Target, a toxin from Pseudomonadota (possibly one domain of it): MVRYRLTQAADQDFERIFEFGIDQFGLAQALEYQNGMKHRFDQLAQQPNLYQAVDHIRQGYRRSVYRAHSIYYRIDQELVLIVRILGRENPETSLPDQSDT

Starting binder, a 121-residue nanobody: QWQLVESGGGLVQAGGSLRLSCTASGFTVPPYLAGWYRQTAGNEREWVALILENGKTVYADSVKGRFTISRDNAKNTVYLQMNSLKPEDTAVYYCTADLSLHVPVEQTQYWGQGTPVTVSS

Predicted complex (target, then binder):
Amino acid sequence: MVRYRLTQAADQDFERIFEFGIDQFGLAQALEYQNGMKHRFDQLAQQPNLYQAVDHIRQGYRRSVYRAHSIYYRIDQELVLIVRILGRENPETSLPDQSDT
Amino acid sequence: QWQLVESGGGLVQAGGSLRLSCTASGFTVPPYLAGWYRQTAGNEREWVALILENGKTVYADSVKGRFTISRDNAKNTVYLQMNSLKPEDTAVYYCTADLSLHVPVEQTQYWGQGTPVTVSS
């Protein structure tokens, strides 16, 4: 069974998105958005190839768009690694190279 | 096994105060999100106050300025100090915790069994 995990950077992205949502839209909407995104993470773990590869941005990455944010992830054997969750940031400057680890 | 146990509910006159406690057992780390919801008869549970792992607190508009949520990690306990109570605060108060930011909420959210609060006029 394929599982998922967030990098530390992705955890920080996710927390920042939640807190921004609370401040701008209120707790109820922020909770709904957060829970929807957690369900998207679960979908990525179950169907890791469902969303587009974005090798032209960074080799080995895929992107799943959830509403206002793009979830950038990799597939390492049986694990979906969620690397960043970005709004309008340039992914080429935000995504780590595989060699950088 | 994870358990949440609420205490501190009861009957209080309007304008009075109560302090609810929610003690967790089986935890080895603090929850990502903890707090309180309440439910009146015939209605869905509504959130009241939440506290995040980093200490940020959030309150429903109806309780801002009257209720204060806090956490004591050494005791694995979350508190809700309820001041200036009104009859409309009458409800069953439920403690909740979500253990992980990165696991679907159905698998990581826990609820206590509830503590009744009655505010009489």
């Amino acid at each position: 069974m394929v599982r998922y995990r967030l990098t530390q950077a992705a955890d920080q992205d996710f927390e920042r998105i939640f807190e921004f949502g609370i401040d701008q839209f209120g707790l109820a909407q922020a909770l709904e958005y957060q829970n929807g995104m957690k369900h998207r993470f679960d979908q990525l773990a179950q169907q890791p190839n469902l969303y587009q590869a974005v090798d032209h941005i960074r080799q080995g990455y895929r992107r799943s768009v959830y509403r206002a944010h793009s979830i950038y992830y990799r597939i390492d054997q049986e694990l979906v690694l969620i690397v960043r969750i970005l709004g309008r940031e340039n992914p080429e400057t935000s995504l780590p190279d595989q060699s950088d680890t | 096994q994870w358990q949440l146990v609420e205490s501190g509910g009861g009957l209080v006159q309007a304008g009075g105060s109560l302090r609810l406690s929610c003690t967790a057992s089986g935890f080895t780390v603090p929850p990502y999100l903890a707090g309180w919801y309440r439910q009146t008869a015939g209605n869905e549970r509504e959130w009241v106050a939440l506290i995040l792992e980093n200490g940020k607190t959030v309150y429903a508009d109806s309780v801002k300025g009257r209720f204060t949520i806090s956490r004591d990690n050494a005791k694995n306990t979350v508190y809700l100090q309820m001041n200036s109570l009104k009859p409309e605060d009458t409800a069953v108060y439920y403690c909740t915790a979500d253990l992980s930011l990165h696991v679907p909420v159905e698998q990581t959210q826990y609820w206590g069994q509830g503590t009744p609060v009655t505010v009489s006029s």

The site is mostly helical, with a strand along one side. In the starting complex, the binder's CDR2 and framework Trp47 cover a hydrophobic patch of target Phe18, Ile22 and Leu27, bordered by the acidic Glu15, Glu19 and Asp23. CDR3 reaches target Asp11, Phe14 and Lys38 on the helices and Tyr4 and Leu6 on the strand. Residues are numbered sequentially along each chain, not by an antibody scheme. All structures and binding changes are computed, not measured in the lab.

The first step puts tryptophan in place of Leu50 in CDR2. Of this variant and the running best, here the starting design, the better predicted binder is the running best. Leu50 rests against target Leu27, whereas the variant cannot be placed reliably on the target, perhaps because the indole ring is too bulky.

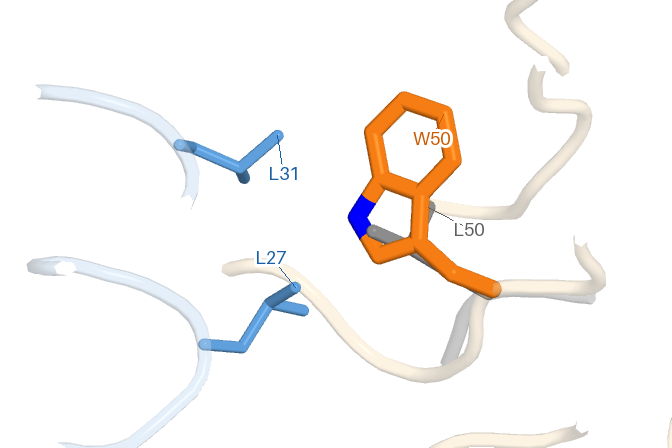
Tryptophan in place of Leu50, with the old side chain gray, the new one orange and target Leu27 and Leu31 blue. Dashes in these pictures mark polar contacts in a single prediction; the text follows the consensus of the predictions, so the two can differ.

With proline in place of Asp98 in CDR3, predicted binding is worse than that of the running best. Asp98 forms a salt bridge with target Lys38, and the variant has no dependable bound position. Proline removes the charge and restricts the backbone, and either could be responsible.

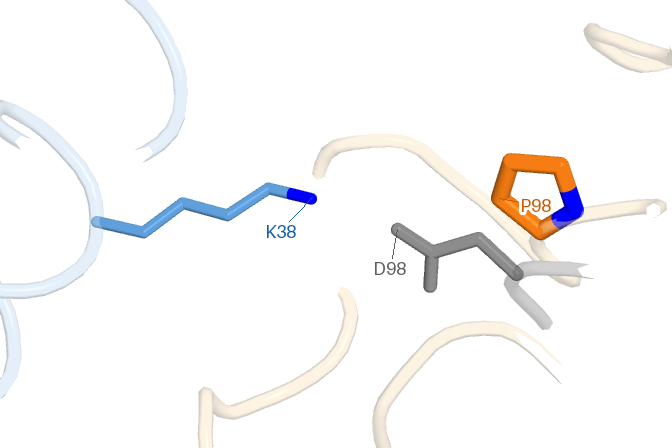
Proline in place of Asp98, near target Lys38.

With glutamate in place of Val103 in CDR3, the binder is expected to track the running best closely. Valine only grazes target Tyr4 and Lys38, and glutamate grazes Tyr4 alone, so this side chain seems to contribute little. Valine stays.

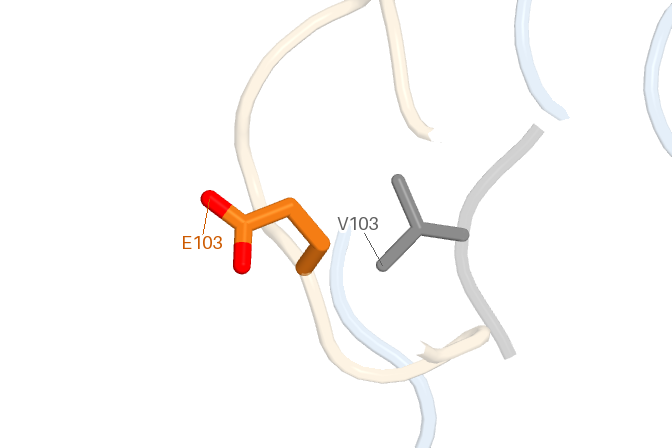
Glutamate in place of Val103, with the old binder laid onto the new pose and no target residue close enough to draw.

Aspartate in place of Leu101 in CDR3, set against the running best, is predicted to be worse. Leucine lies against target Asp11 and Phe14, while the variant's placement is uncertain. A carboxylate would plausibly be repelled by Asp11 and make a poor partner for the aromatic ring.

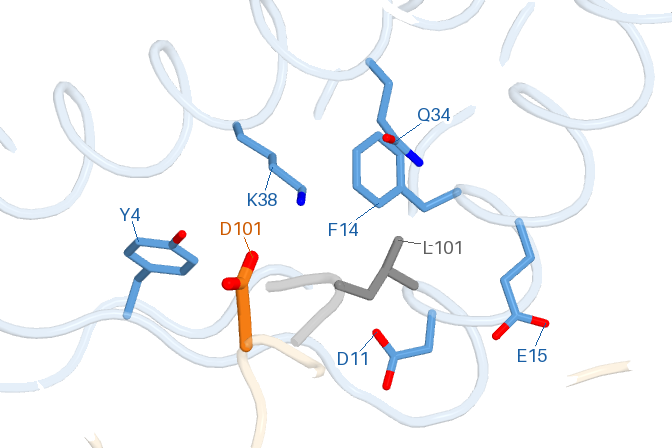
Aspartate in place of Leu101, laid onto the earlier design's pose near target Asp11, Phe14 and Lys38.

Given tryptophan in place of Leu101, the binder is modelled to bind the target much as before. Tryptophan keeps the contacts with target Asp11 and Phe14 and adds Leu6, while binder Asn54 gains a hydrogen bond to target Glu15. A large hydrophobic group appears to fit, but the added contacts bring no clear advantage, and leucine stays.

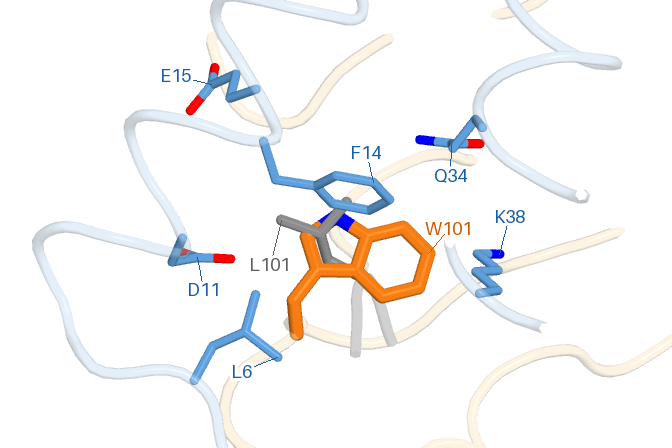
Tryptophan in place of Leu101, near target Leu6, Asp11 and Phe14.

For phenylalanine in place of Leu52 in CDR2, the computed verdict is detrimental. Leu52 sits against target Phe18 and Glu19, and the variant yields no trustworthy complex. The rigid ring may not fit against this part of the helix.

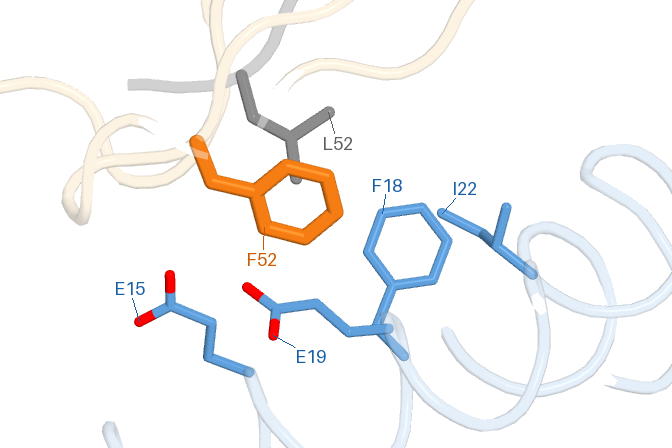
Phenylalanine in place of Leu52, near target Phe18, Glu19 and Ile22.

Between the running best and a variant with valine in place of Leu52, the prediction favors the running best. The bound arrangement is again uncertain. Valine is shorter and may fail to reach target Phe18, which suggests that hydrophobicity without the matching shape is not enough here.

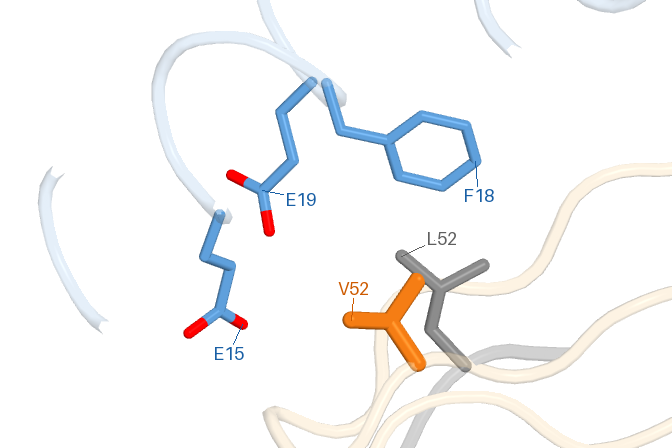
Valine in place of Leu52, near target Glu15, Phe18 and Glu19.

Modelled binding with glutamine in place of Leu50 falls below that of the running best. No reliable complex shows what becomes of the contact with target Leu27. Glutamine is close to leucine in size but polar, so this result and the tryptophan one together suggest a need for a medium-sized nonpolar side chain.

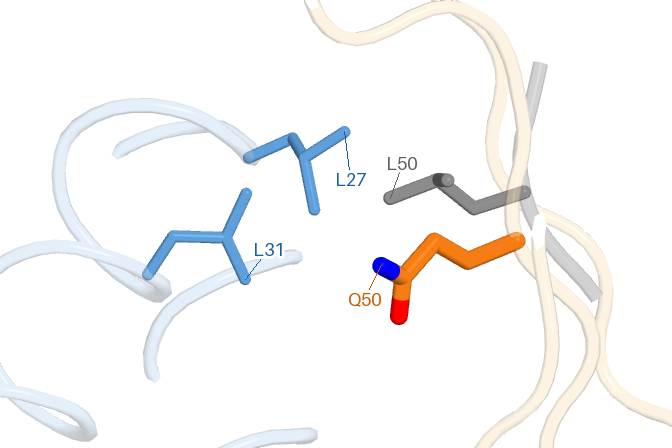
Glutamine in place of Leu50, near target Leu27 and Leu31.

As long as it carries arginine in place of Lys56 in CDR2, the binder is expected to outbind the running best. Lysine touches target Glu19 and forms a salt bridge with Asp23, whereas arginine forms salt bridges with both. Its broad guanidinium group probably suits these acids, which lie one helical turn apart. The mutation is carried forward.

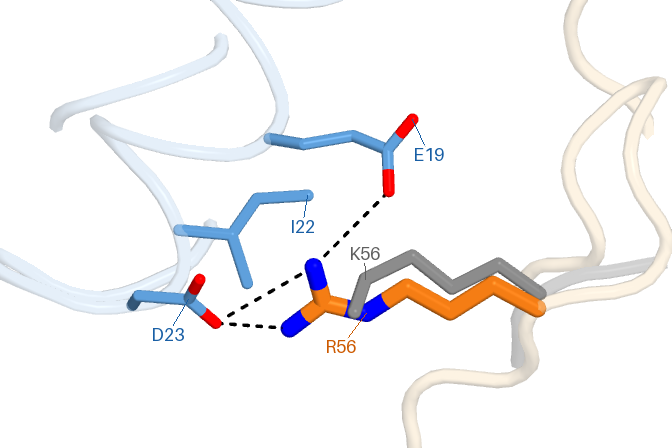
Arginine in place of Lys56, near target Glu19, Ile22 and Asp23.

Compared with this new running best, arginine in place of Leu52 is predicted to be worse. The variant has no well-defined position on the target, despite the acids nearby. As with phenylalanine and valine, the likely cost is leucine's close fit against target Phe18 and Glu19.

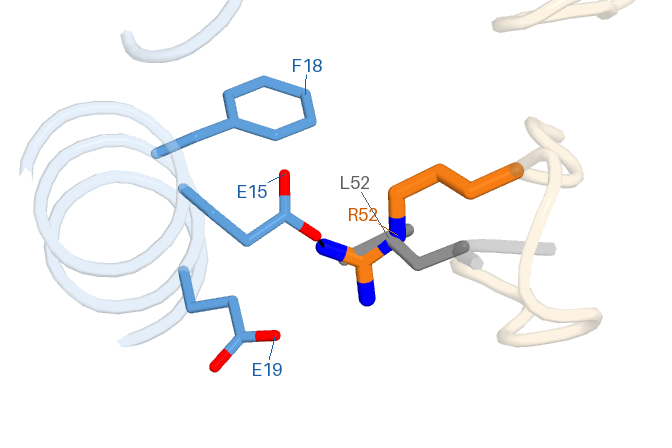
Arginine in place of Leu52, near target Glu15, Phe18 and Glu19.

The next step puts arginine in place of His102 in CDR3, and the binder is now predicted to bind far more readily. In the running best, histidine only brushes target Arg5 and Leu6. Arginine lies against target Gln8 and Asp11, where its length and positive charge may both help. Binder Leu101 also gains a backbone-to-backbone hydrogen bond with target Leu6, which may anchor the loop to the strand. Elsewhere, binder Tyr32 meets target Phe14, and binder Glu53 comes near the like charge of target Asp11. The mutation joins Arg56 in the running best.

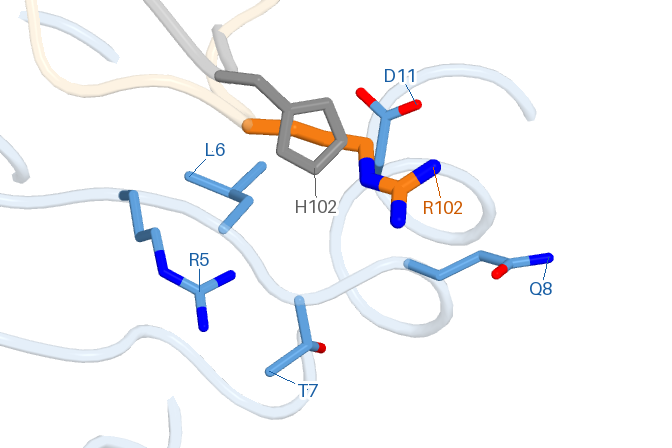
Arginine in place of His102, near target Arg5, Leu6, Gln8 and Asp11.

Isoleucine in place of Leu101 is computed to be detrimental. In the running best, leucine now nestles among target Leu6, Phe14, Lys38 and Phe41. Isoleucine keeps the backbone hydrogen bond and the contacts with Leu6 and Phe41, but exchanges Phe14 and Lys38 for Tyr4. Branching closer to the backbone seems to fill the helical side of this pocket less well.

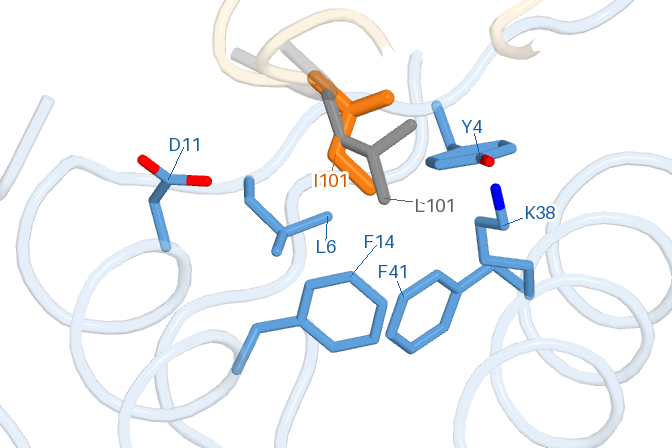
Isoleucine in place of Leu101, among target Tyr4, Leu6, Phe14, Lys38 and Phe41.

Of the running best and a variant with isoleucine in place of Pro31 in CDR1, the better predicted binder is the variant. Neither residue makes a lasting contact with the target, so direct contacts do not explain the gain. Binder Tyr32 loses its contact with target Phe14, and binder Glu53 is no longer close to target Asp11. Removing proline may let the loops settle with less repulsion. The mutation is kept.

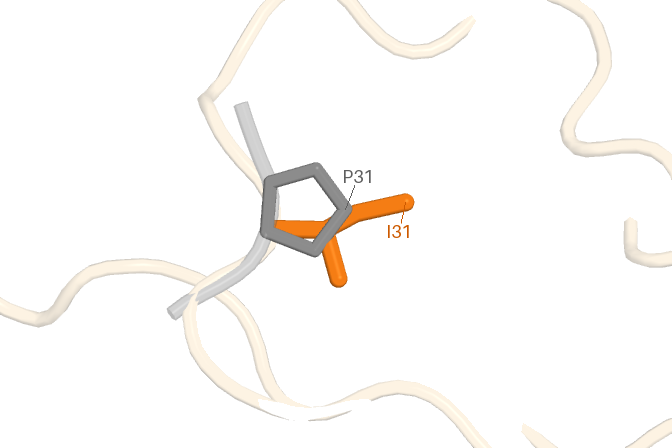
Isoleucine in place of Pro31, with no target residue close enough to draw.

With histidine back in place of Arg102, predicted binding is weaker than that of the running best. Histidine hydrogen-bonds to the backbone of target Leu6 and touches Thr7 and Gln8, but lacks arginine's contact with Asp11. Binder Pro104, Val105 and Thr108 gain contacts with target Met1, Val2 and Lys38, respectively, while binder Leu101 loses target Lys38 and Pro104 loses target Leu79. The new contacts apparently do not make up for the lost ones, and arginine stays.

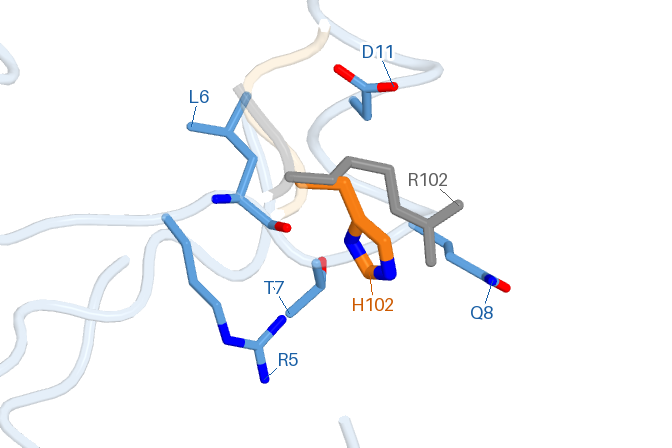
Histidine in place of Arg102, near target Leu6, Thr7, Gln8 and Asp11.

Carrying methionine in place of Val58 in CDR2, the binder is expected to stay level with the running best. Both residues lie against target Ile22 and Leu27, so this part of the patch seems to accept either nonpolar shape. Valine is retained.

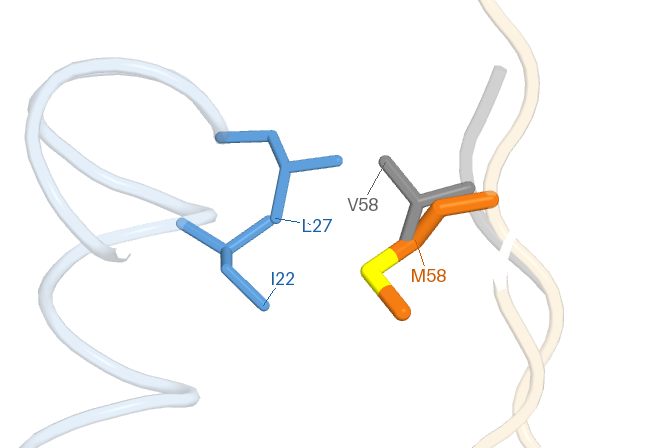
Methionine in place of Val58, near target Ile22 and Leu27.

Glutamate in place of Leu101, set against the running best, is predicted to be far worse. It keeps the backbone hydrogen bond and packing with target Leu6, and adds a hydrogen bond to Tyr4 and a salt bridge with Lys38. However, it loses target Phe14 and Phe41. The polar pairings probably cannot repay the lost packing and the cost of drawing a charge out of water.

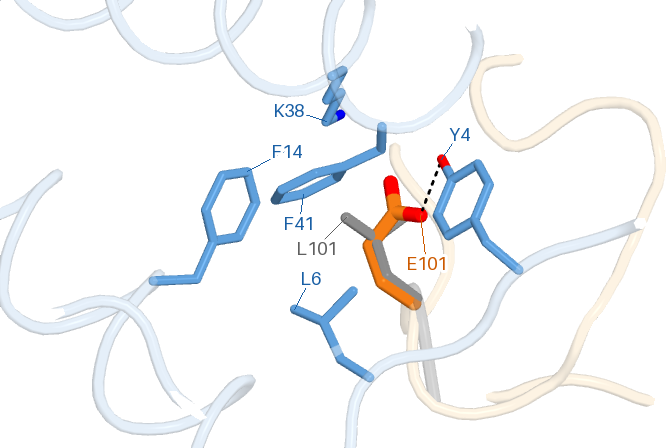
Glutamate in place of Leu101, among target Tyr4, Leu6, Phe14, Lys38 and Phe41.

The best design overall carries isoleucine in place of Pro31, arginine in place of Lys56 and arginine in place of His102. It is predicted to bind far better than the starting design, with a confidently modelled interface.

Final binder: QWQLVESGGGLVQAGGSLRLSCTASGFTVPIYLAGWYRQTAGNEREWVALILENGRTVYADSVKGRFTISRDNAKNTVYLQMNSLKPEDTAVYYCTADLSLRVPVEQTQYWGQGTPVTVSS

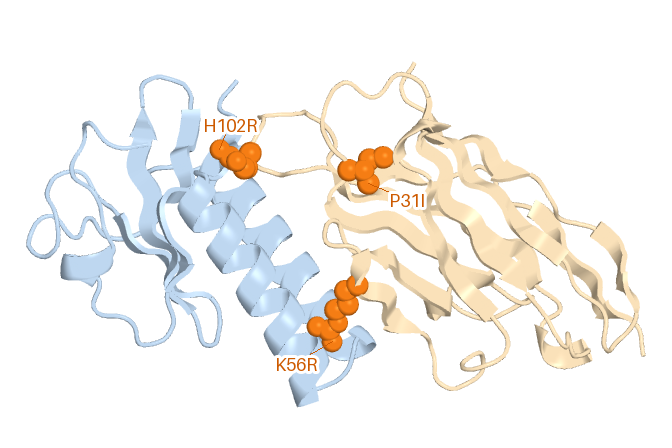
The whole final complex, with the target pale blue, the binder pale orange and the side chains that differ from the start as orange spheres.

Against this target, the predictions favor closely fitted hydrophobic side chains flanked by complementary charges. In CDR2, they favor leucine at position 50, against target Leu27 and Leu31, and at 52, against Phe18 and Glu19. Position 58 accepts valine or methionine, and arginine at 56 pairs with target Glu19 and Asp23. In CDR3, they favor aspartate at 98 opposite target Lys38 and, above all, arginine at 102 along Gln8 and Asp11. Position 101 does best with a hydrophobic side chain that reaches target Phe14, such as leucine or, in the starting design, tryptophan. In CDR1, isoleucine is preferred to proline at 31, probably for indirect reasons. The predictions disfavor acids or isoleucine at 101, proline at 98, and bulkier or polar replacements at 50 and 52, as well as the shorter valine at 52.